# Design review: a nanobody against sigma 54 modulation protein/ribosomal protein S30EA

The starting nanobody covered a patch of β-strands and adjoining loops on sigma 54 modulation protein/ribosomal protein S30EA from Micromonosporaceae. On this surface, acidic side chains lay beside a tryptophan and a loop of small residues with accessible backbone.

Target sequence: MSAVANPATVEDCLRVGAGFTQGDRNWIAEQFATLDARLAAFHADTTELEVSVKDRAARGQKVTLECWIAGRQKVVTTSLEDDLHAALNDVRDDLRRKLNDAKTKQEPRHNRHLRDNSLPEETELPEALQD

Starting nanobody (VHH) sequence: QVQLQESGGGTVQPGGSLKLSCSAAPEFSDDIRAVGWFRQAPGQEREFVAGIYWRKDKTYYADSVKGRFTISRDNAMNAVYLQMNSVKAEDTAVYYCAASGGLPLLSIPGQYDYWGQGTQVTVSS

This is the structural model for those sequences.
């Protein structure tokens, strides 16, 4: 695998959603930083992460982490752990595992267009790196 | 639940300029992650023109329009624009605005969720 010119990192790609504030972003990004090793295969410009929480610090707390990589199905992980840090660890680790599975083996071939798709694989992706 | 409306189409001479607008109702929401412009001439397949990844503010262009067309957005006006300069006869087409709540490969029409009805651009002497 060749080096990606602008690899995705948690620092560049994470946004906080409902239930979190911008004051939460940096410490969550630090807790998620171990994802960087898996994200490095993708471009920062075409990778997005969002973490949100429902009923924070209350019964029924649910943390959700969503990951978009251009052209791929959204990946969603959730945790119902009462402890917020444990819930964040859960969704981080589950996402890491799901990204590993997609990276090592592949399931739906139509998502990759491995057939004779004459349309270039996002021909602008290399040009985007030149921006 | 986003409805897109293109405007600004019309007739323009070769070498001239035209600016297309795409507005969203009620607005381009927090959930929109990409917007693209496509075009279709009679008897041809729909062709990617330009696109923008919304949150990263990164723009991309088909080779046929690079250097001549510019996609941009205006947060205050809730609009996306396609500035068309140095137009050619080959640019004659119906132009469509498209938006996605997912993160598409910008050139793939099937990966966009919402489409406008199109606006005609005719380049003629």
């Amino acid at each position: 695998m060749s080096a990606v010119a602008n690899p995705a990192t948690v620092e560049d790609c994470l946004r906080v959603g409902a239930g979190f504030t911008q004051g939460d972003r940096n410490w969550i990004a630090e807790q998620f930083a171990t994802l960087d090793a898996r994200l490095a295969a993708f471009h920062a410009d075409t990778t997005e992460l969002e973490v949100s929480v429902k009923d924070r610090a209350a019964r029924g707390q649910k943390v959700t982490l969503e990951c978009w990589i251009a052209g791929r199905q959204k990946v969603v992980t959730t945790s119902l752990e009462d402890d917020l840090h444990a819930a964040l660890n859960d969704v981080r680790d589950d996402l890491r595992r799901k990204l590993n599975d997609a990276k090592t083996k592949q399931e739906p071939r139509h998502n990759r267009h491995l057939r004779d798709n004459s349309l270039p694989e996002e021909t602008e992706l290399p040009e985007a790196l030149q921006d | 639940q986003v409805q897109l409306q293109e405007s600004g189409g019309g007739t323009v001479q070769p070498g001239g300029s035209l600016k297309l607008s795409c507005s969203a109702a009620p607005e381009f929401s927090d959930d929109i992650r990409a917007v693209g412009w496509f075009r279709q001439a009679p008897g041809q397949e729909r062709e990617f023109v330009a696109g923008i990844y919304w949150r990263k503010d990164k723009t991309y262009y088909a080779d046929s329009v690079k250097g001549r067309f510019t996609i941009s957005r205006d947060n205050a006006m809730n609009a996306v624009y396609l500035q068309m300069n140095s137009v050619k006869a080959e640019d004659t087409a119906v132009y469509y605005c498209a938006a996605s709540g997912g993160l598409p490969l910008l050139s793939i029409p099937g990966q966009y969720d919402y489409w406008g009805q199109g606006t005609q651009v005719t380049v003629s002497s």

Residues are numbered sequentially along each chain, without an antibody numbering scheme. The binder's Arg33 in CDR1 and Arg55, Lys56 and Lys58 in CDR2 faced the acidic stretch containing target Asp45, Glu48 and Glu50, while binder Tyr53 rested against target Thr46. In CDR3, Leu103 and Leu105 covered the target from Trp68 to Gly71. All structures and effects on binding described here were inferred by computation, not observed in experiments.

## Variant 1: p.Leu103Val

Shortening this CDR3 leucine to valine reduced predicted binding relative to the starting design. Leu103 had lain across target Thr46, Thr47, Glu48, Trp68, Ile69 and Ala70. Valine kept the backbone hydrogen bond to target Gly71 but lost Thr47 and Ile69 as the binder shifted. The shorter, β-branched side chain probably filled the site less well, and leucine was retained.

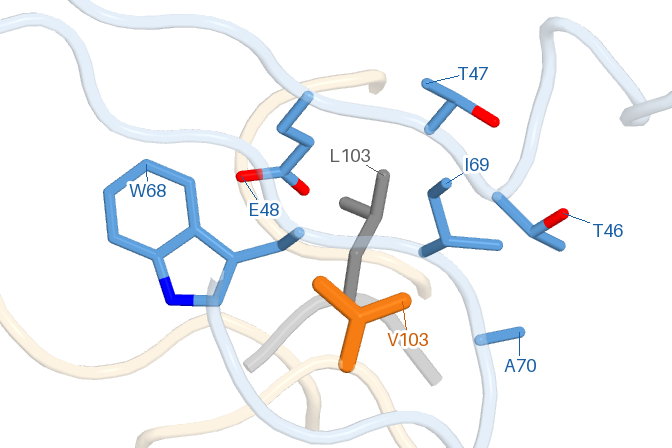
The p.Leu103Val change among target Thr46, Glu48, Trp68 and Ala70, with the old side chain gray, the new one orange and target residues blue. The close-ups each come from a single predicted structure, whose polar contacts are dashed; a bond that most other predictions lack is treated as absent in the text.

## Variant 2: p.Gly102Phe

The modelled interaction got weaker with phenylalanine at this CDR3 position. Glycine had grazed target Trp68, and the new ring merely brushed target Arg72. The binder moved, and its Arg33 lost the salt bridge to target Glu50. The added bulk seems to have disturbed a charge pair without finding a useful surface, and the change was dropped.

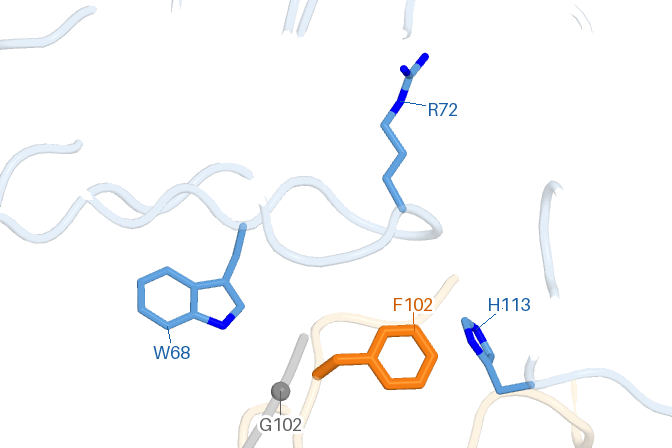
The p.Gly102Phe change with target Trp68, Arg72 and His113.

## Variant 3: p.Arg33Leu/p.Lys56Arg/p.Leu105Ile

These changes, one in each CDR, greatly reduced predicted binding. Leu33 still touched target Trp68 but could not replace arginine's salt bridges to Glu48 and Glu50. Arg56 kept lysine's hydrogen bonds to the target backbone and also reached that of Asp12. Ile105 held target Gly71 but lost Ala70, and in the altered pose binder Tyr60 met target Leu129.

The missing salt bridges are a plausible cause, although no change was tested alone. The starting design remained the running best.

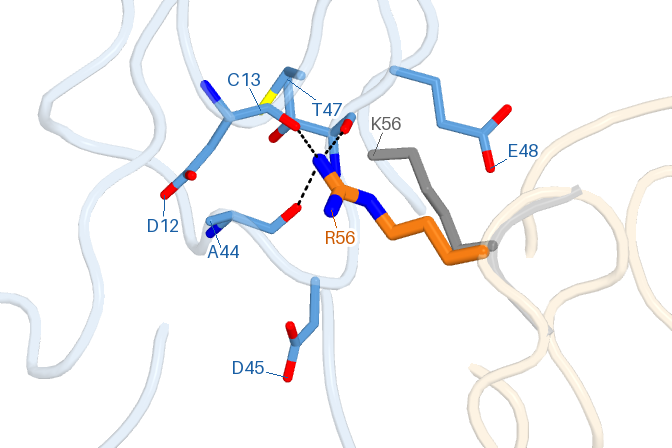
The p.Lys56Arg change near target Asp12, Ala44, Asp45 and Thr47, with the old binder laid onto the new pose.

## Variant 4: p.Arg33Tyr/p.Leu105Ser

With this CDR1 and CDR3 pair, the modelled interaction became much weaker. The binder could not be placed reliably, so its new contacts are unknown. Tyrosine removed the charge that had paired with target Glu48 and Glu50, and serine removed the nonpolar bulk that had covered target Ala70 and Gly71. Either loss could have mattered, and neither change was kept.

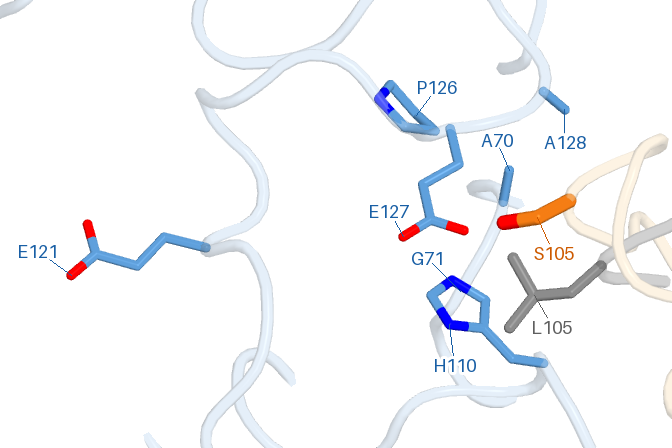
The p.Leu105Ser change with target Ala70, Gly71 and Pro126.

## Variant 5: p.Gly102Asp

Aspartate at this CDR3 position left predicted binding essentially unchanged. Like glycine, it only skimmed target Trp68, and it approached target Lys74 and Arg109 without forming salt bridges. The shifted pose let binder Lys58 pair with target Asp45, with no evident net benefit. The starting design stayed as the running best.

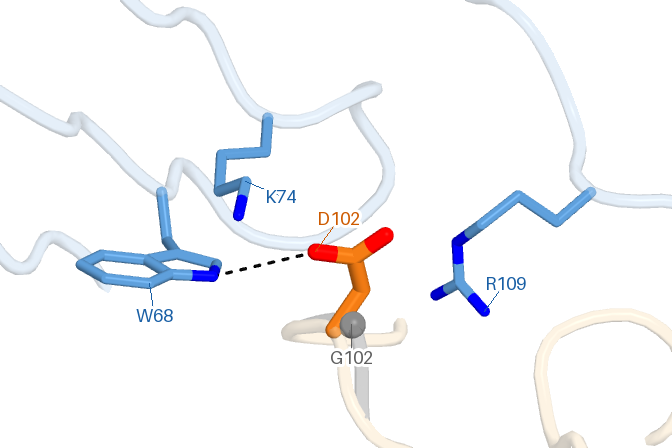
The p.Gly102Asp change near target Trp68, Lys74 and Arg109, with the old binder laid onto the new pose.

## Variant 6: p.Gly101Asn

Predicted binding improved when the neighbouring CDR3 glycine became asparagine. Both residues made only glancing contact with target Trp68, so direct contacts do not explain the gain. The pose shifted, and replacing a flexible glycine may have favored a useful loop shape. This variant became the running best.

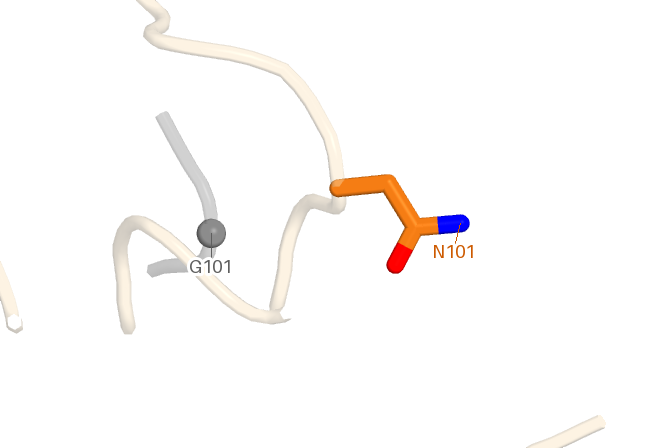
The p.Gly101Asn change, with no target residue close enough to be drawn.

## Variant 7: p.Leu103Tyr

Adding this CDR3 tyrosine to the new running best left predicted binding about the same. Tyr103 preserved most of leucine's packing and the backbone bond to target Gly71, losing target Ile69 while hydrogen bonding to Glu48. Elsewhere, binder Arg55 gained a salt bridge to target Glu48, and binder Tyr60 lost a hydrogen bond to target Asp45. Gains and losses may have cancelled, and the variant was not adopted.

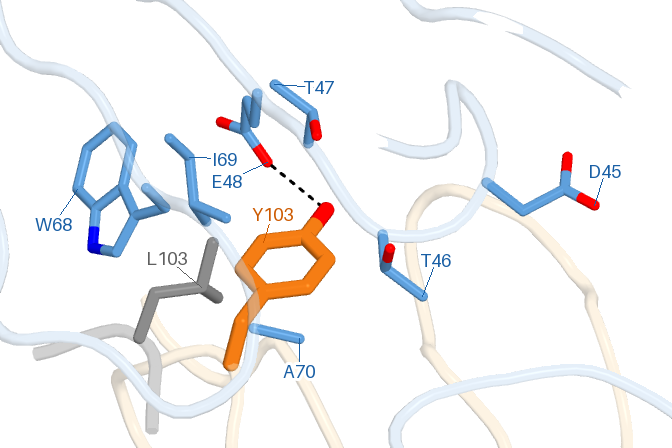
The p.Leu103Tyr change among target Thr46, Glu48, Trp68, Ile69 and Ala70.

## Variant 8: p.Trp54Leu/p.Gly102Asp/p.Leu103Tyr

Together, these changes made the modelled interaction stronger. In CDR3, Asp102 lay against target Trp68 and hydrogen bonded to it, where glycine had hardly reached. Tyr103 again bonded to target Glu48, and binder Arg55 and Tyr60 repeated the gain and loss seen in variant 7. CDR2 position 54 made no lasting target contact as either residue.

Asp102 and Tyr103 had each been neutral alone, the former without Asn101. They may have cooperated, or Leu54 may have helped indirectly. All three were carried into the running best.

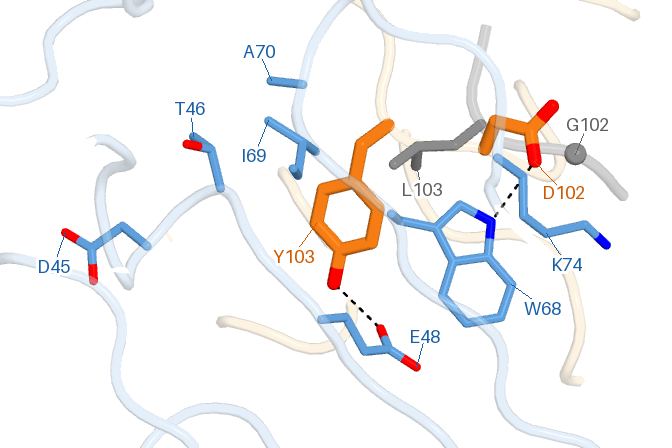
The p.Leu103Tyr and p.Gly102Asp changes with target Thr46, Glu48, Trp68 and Lys74.

## Variant 9: p.Arg55Tyr/p.Pro109Arg

Predicted binding was sharply reduced by this pair. In CDR2, Arg55 had bridged to target Glu48 and Glu50 despite lying near the like charge of target Arg15. Tyrosine gave up those bridges while touching target Cys13, Arg15 and Glu48 and bonding to the Leu14 backbone. Binder Lys56 also moved from target Asp45 and Thr47 toward Asp12.

CDR3 position 109 had no persistent contact before or after. That makes the lost charge pairs the likelier cause, though removing proline could have reshaped the loop. Both changes were discarded.

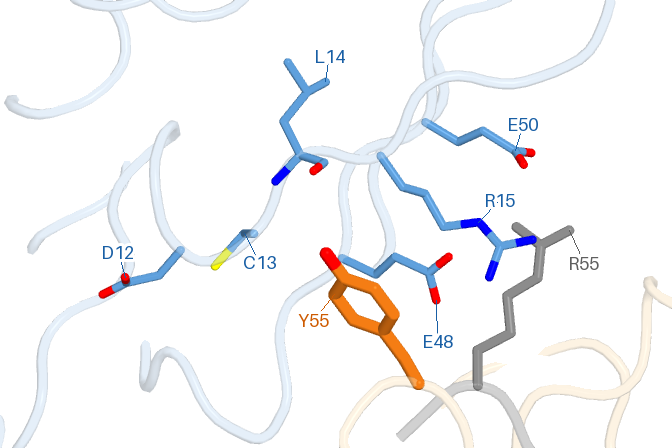
The p.Arg55Tyr change with target Cys13, Leu14, Arg15, Glu48 and Glu50.

## Variant 10: p.Tyr60Gln/p.Gly110Trp

The modelled interaction was about as strong as before. In CDR2, glutamine lost tyrosine's contact with target Glu127. In CDR3, Trp110 made a backbone hydrogen bond to target His113, where glycine had had no regular partner, but its ring found no consistent packing. Binder Lys58 paired with target Asp45, while binder Leu105 left target Pro126. These exchanges may have balanced, and the running best stood.

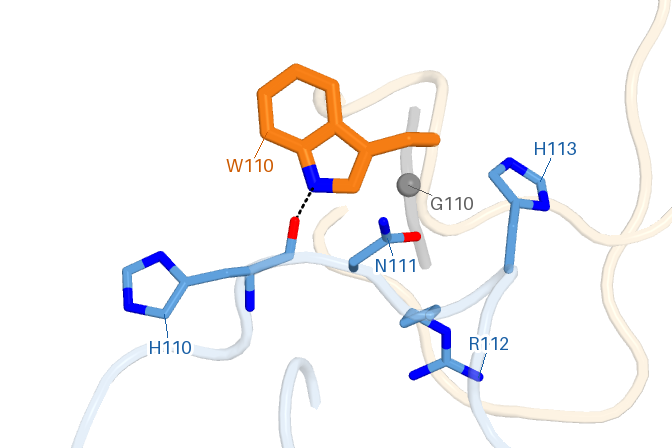
The p.Gly110Trp change beside target His110, Asn111, Arg112 and His113.

## Variant 11: p.Arg55Thr/p.Thr59Tyr/p.Tyr60Arg

These CDR2 changes reduced predicted binding severely and left no dependable model of the complex. Threonine could not reproduce Arg55's salt bridges to target Glu48 and Glu50. Binder Thr59 had only brushed target Asp131, and Tyr60 had leaned on target Glu127. As in variant 9, the result suggested a need for Arg55 without isolating it, and the set was dropped.

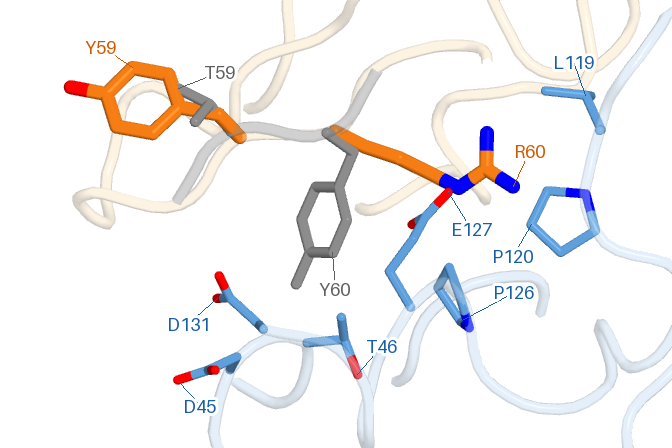
The p.Tyr60Arg and p.Thr59Tyr changes near target Asp45, Pro126, Glu127 and Asp131, with the variant laid onto the earlier design's pose.

## Variant 12: p.Lys58Arg/p.Ser107Ala

Predicted binding was effectively unchanged by these substitutions. In CDR2, Arg58 kept lysine's contact with target Asp45 and added a salt bridge to it. CDR3 position 107 had no stable partner either way, and binder Leu105 lost target Pro126. A surface charge pair competes with water, which may explain the lack of benefit. Neither change was carried forward.

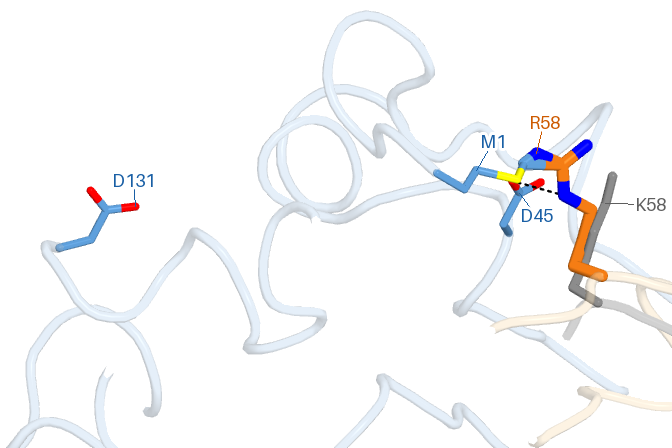
The p.Lys58Arg change with target Met1, Asp45 and Asp131.

## Variant 13: p.Lys56Tyr/p.Thr59Ser/p.Gly110Pro

The modelled interaction got far weaker, and the binder's placement became uncertain. In CDR2, Lys56 had hydrogen bonded to the backbone of target Ala44 and Thr47, an arrangement that a rigid tyrosine would probably struggle to copy. Binder Thr59 and Gly110 had contributed little contact, but proline could have distorted CDR3. The causes could not be separated, and the running best was retained.

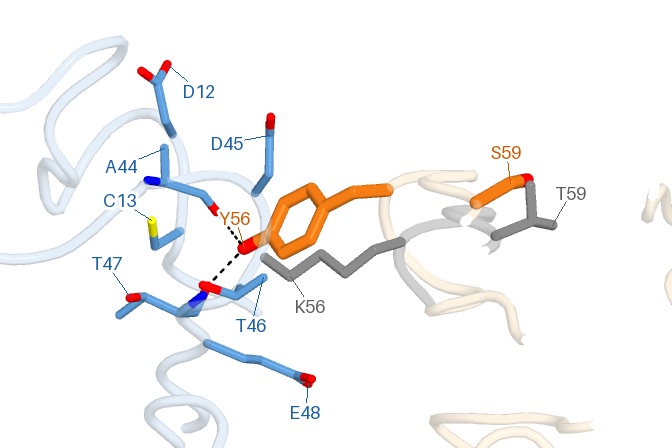
The p.Lys56Tyr and p.Thr59Ser changes with target Asp12, Ala44, Asp45 and Thr47.

## Variant 14: p.Pro109Ala/p.Gly110Trp

These adjacent CDR3 changes improved predicted binding. Position 109 still made no sustained contact, but Trp110, unlike glycine, lay along target Lys105, Gln106, Glu107 and Pro108. Target Lys105 also met binder Gln111 and formed a salt bridge with binder Asp102. In exchange, Asp102 lost its hydrogen bond to target Trp68, and binder Leu105 left target Pro126.

The same tryptophan had brought no net gain in variant 10. Removing proline may have let its broad ring settle against this target loop, or p.Tyr60Gln may have masked an earlier benefit. The pair joined the running best.

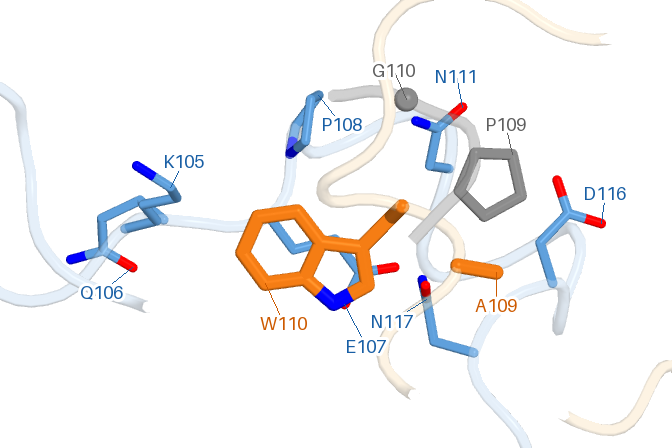
The p.Gly110Trp and p.Pro109Ala changes beside target Lys105, Gln106, Glu107 and Pro108.

## Variant 15: p.Tyr53Lys/p.Tyr103Leu

A large reduction in predicted binding followed these changes, and no trustworthy pose emerged. In CDR2, lysine replaced the ring that had rested on target Thr46 and added charge to an already basic loop. In CDR3, leucine removed the hydroxyl that had bonded to target Glu48. Leucine had matched tyrosine in variant 7, which casts suspicion on Lys53, but CDR3 had since changed and might have come to depend on Tyr103. Neither change was kept.

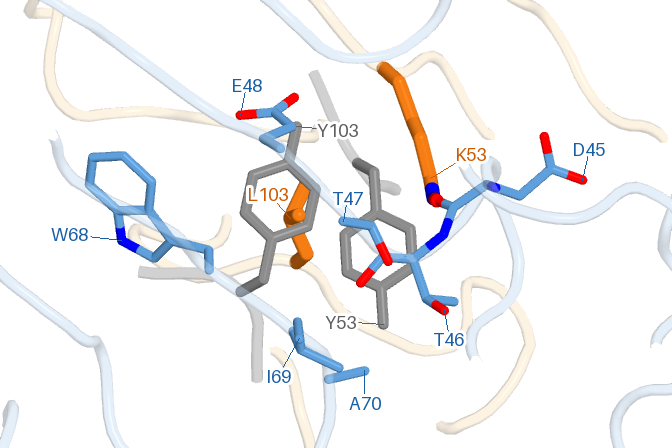
The p.Tyr103Leu and p.Tyr53Lys changes with target Thr46, Glu48, Trp68 and Ala70.

## The final design and what the target wants

Variant 14 was the best overall, with predicted binding greatly improved over the start and a confidently modelled interface. It carried p.Trp54Leu/p.Gly101Asn/p.Gly102Asp/p.Leu103Tyr/p.Pro109Ala/p.Gly110Trp.

Final sequence: QVQLQESGGGTVQPGGSLKLSCSAAPEFSDDIRAVGWFRQAPGQEREFVAGIYLRKDKTYYADSVKGRFTISRDNAMNAVYLQMNSVKAEDTAVYYCAASNDYPLLSIAWQYDYWGQGTQVTVSS

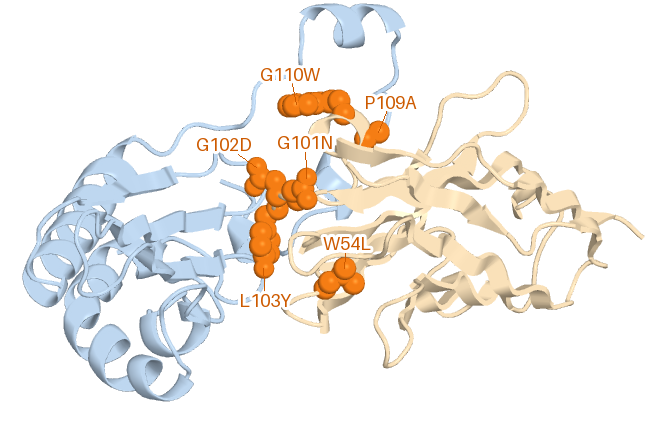
The whole final complex, with the target pale blue, the binder pale orange and side chains that differ from the start as orange spheres.

The predictions favored long, positive binder side chains over the target's acidic stretch: Arg33 and Arg55 for target Glu48 and Glu50, Lys56 for the backbone of target Ala44 and Thr47, and lysine or arginine at 58 for target Asp45. Beside these, they favored substantial packing residues. Binder Tyr53 covered target Thr46, binder Leu105 covered target Ala70 and Gly71, and tyrosine at 103 (or leucine in earlier designs) spanned target Thr46, Glu48 and Trp68 while its backbone bonded to Gly71.

Elsewhere in CDR3, the predictions favored Asn101, the only change to help on its own, along with Asp102 near target Trp68 and Lys105, and Ala109 with Trp110 to cover the target loop from Lys105 to Pro108. They disfavored valine at binder position 103 and phenylalanine at 102. Every variant that replaced binder Arg33, Tyr53, Arg55, Lys56 or Leu105 had much weaker predicted binding, so these are best preserved, with the caveat that each was only ever changed alongside other residues.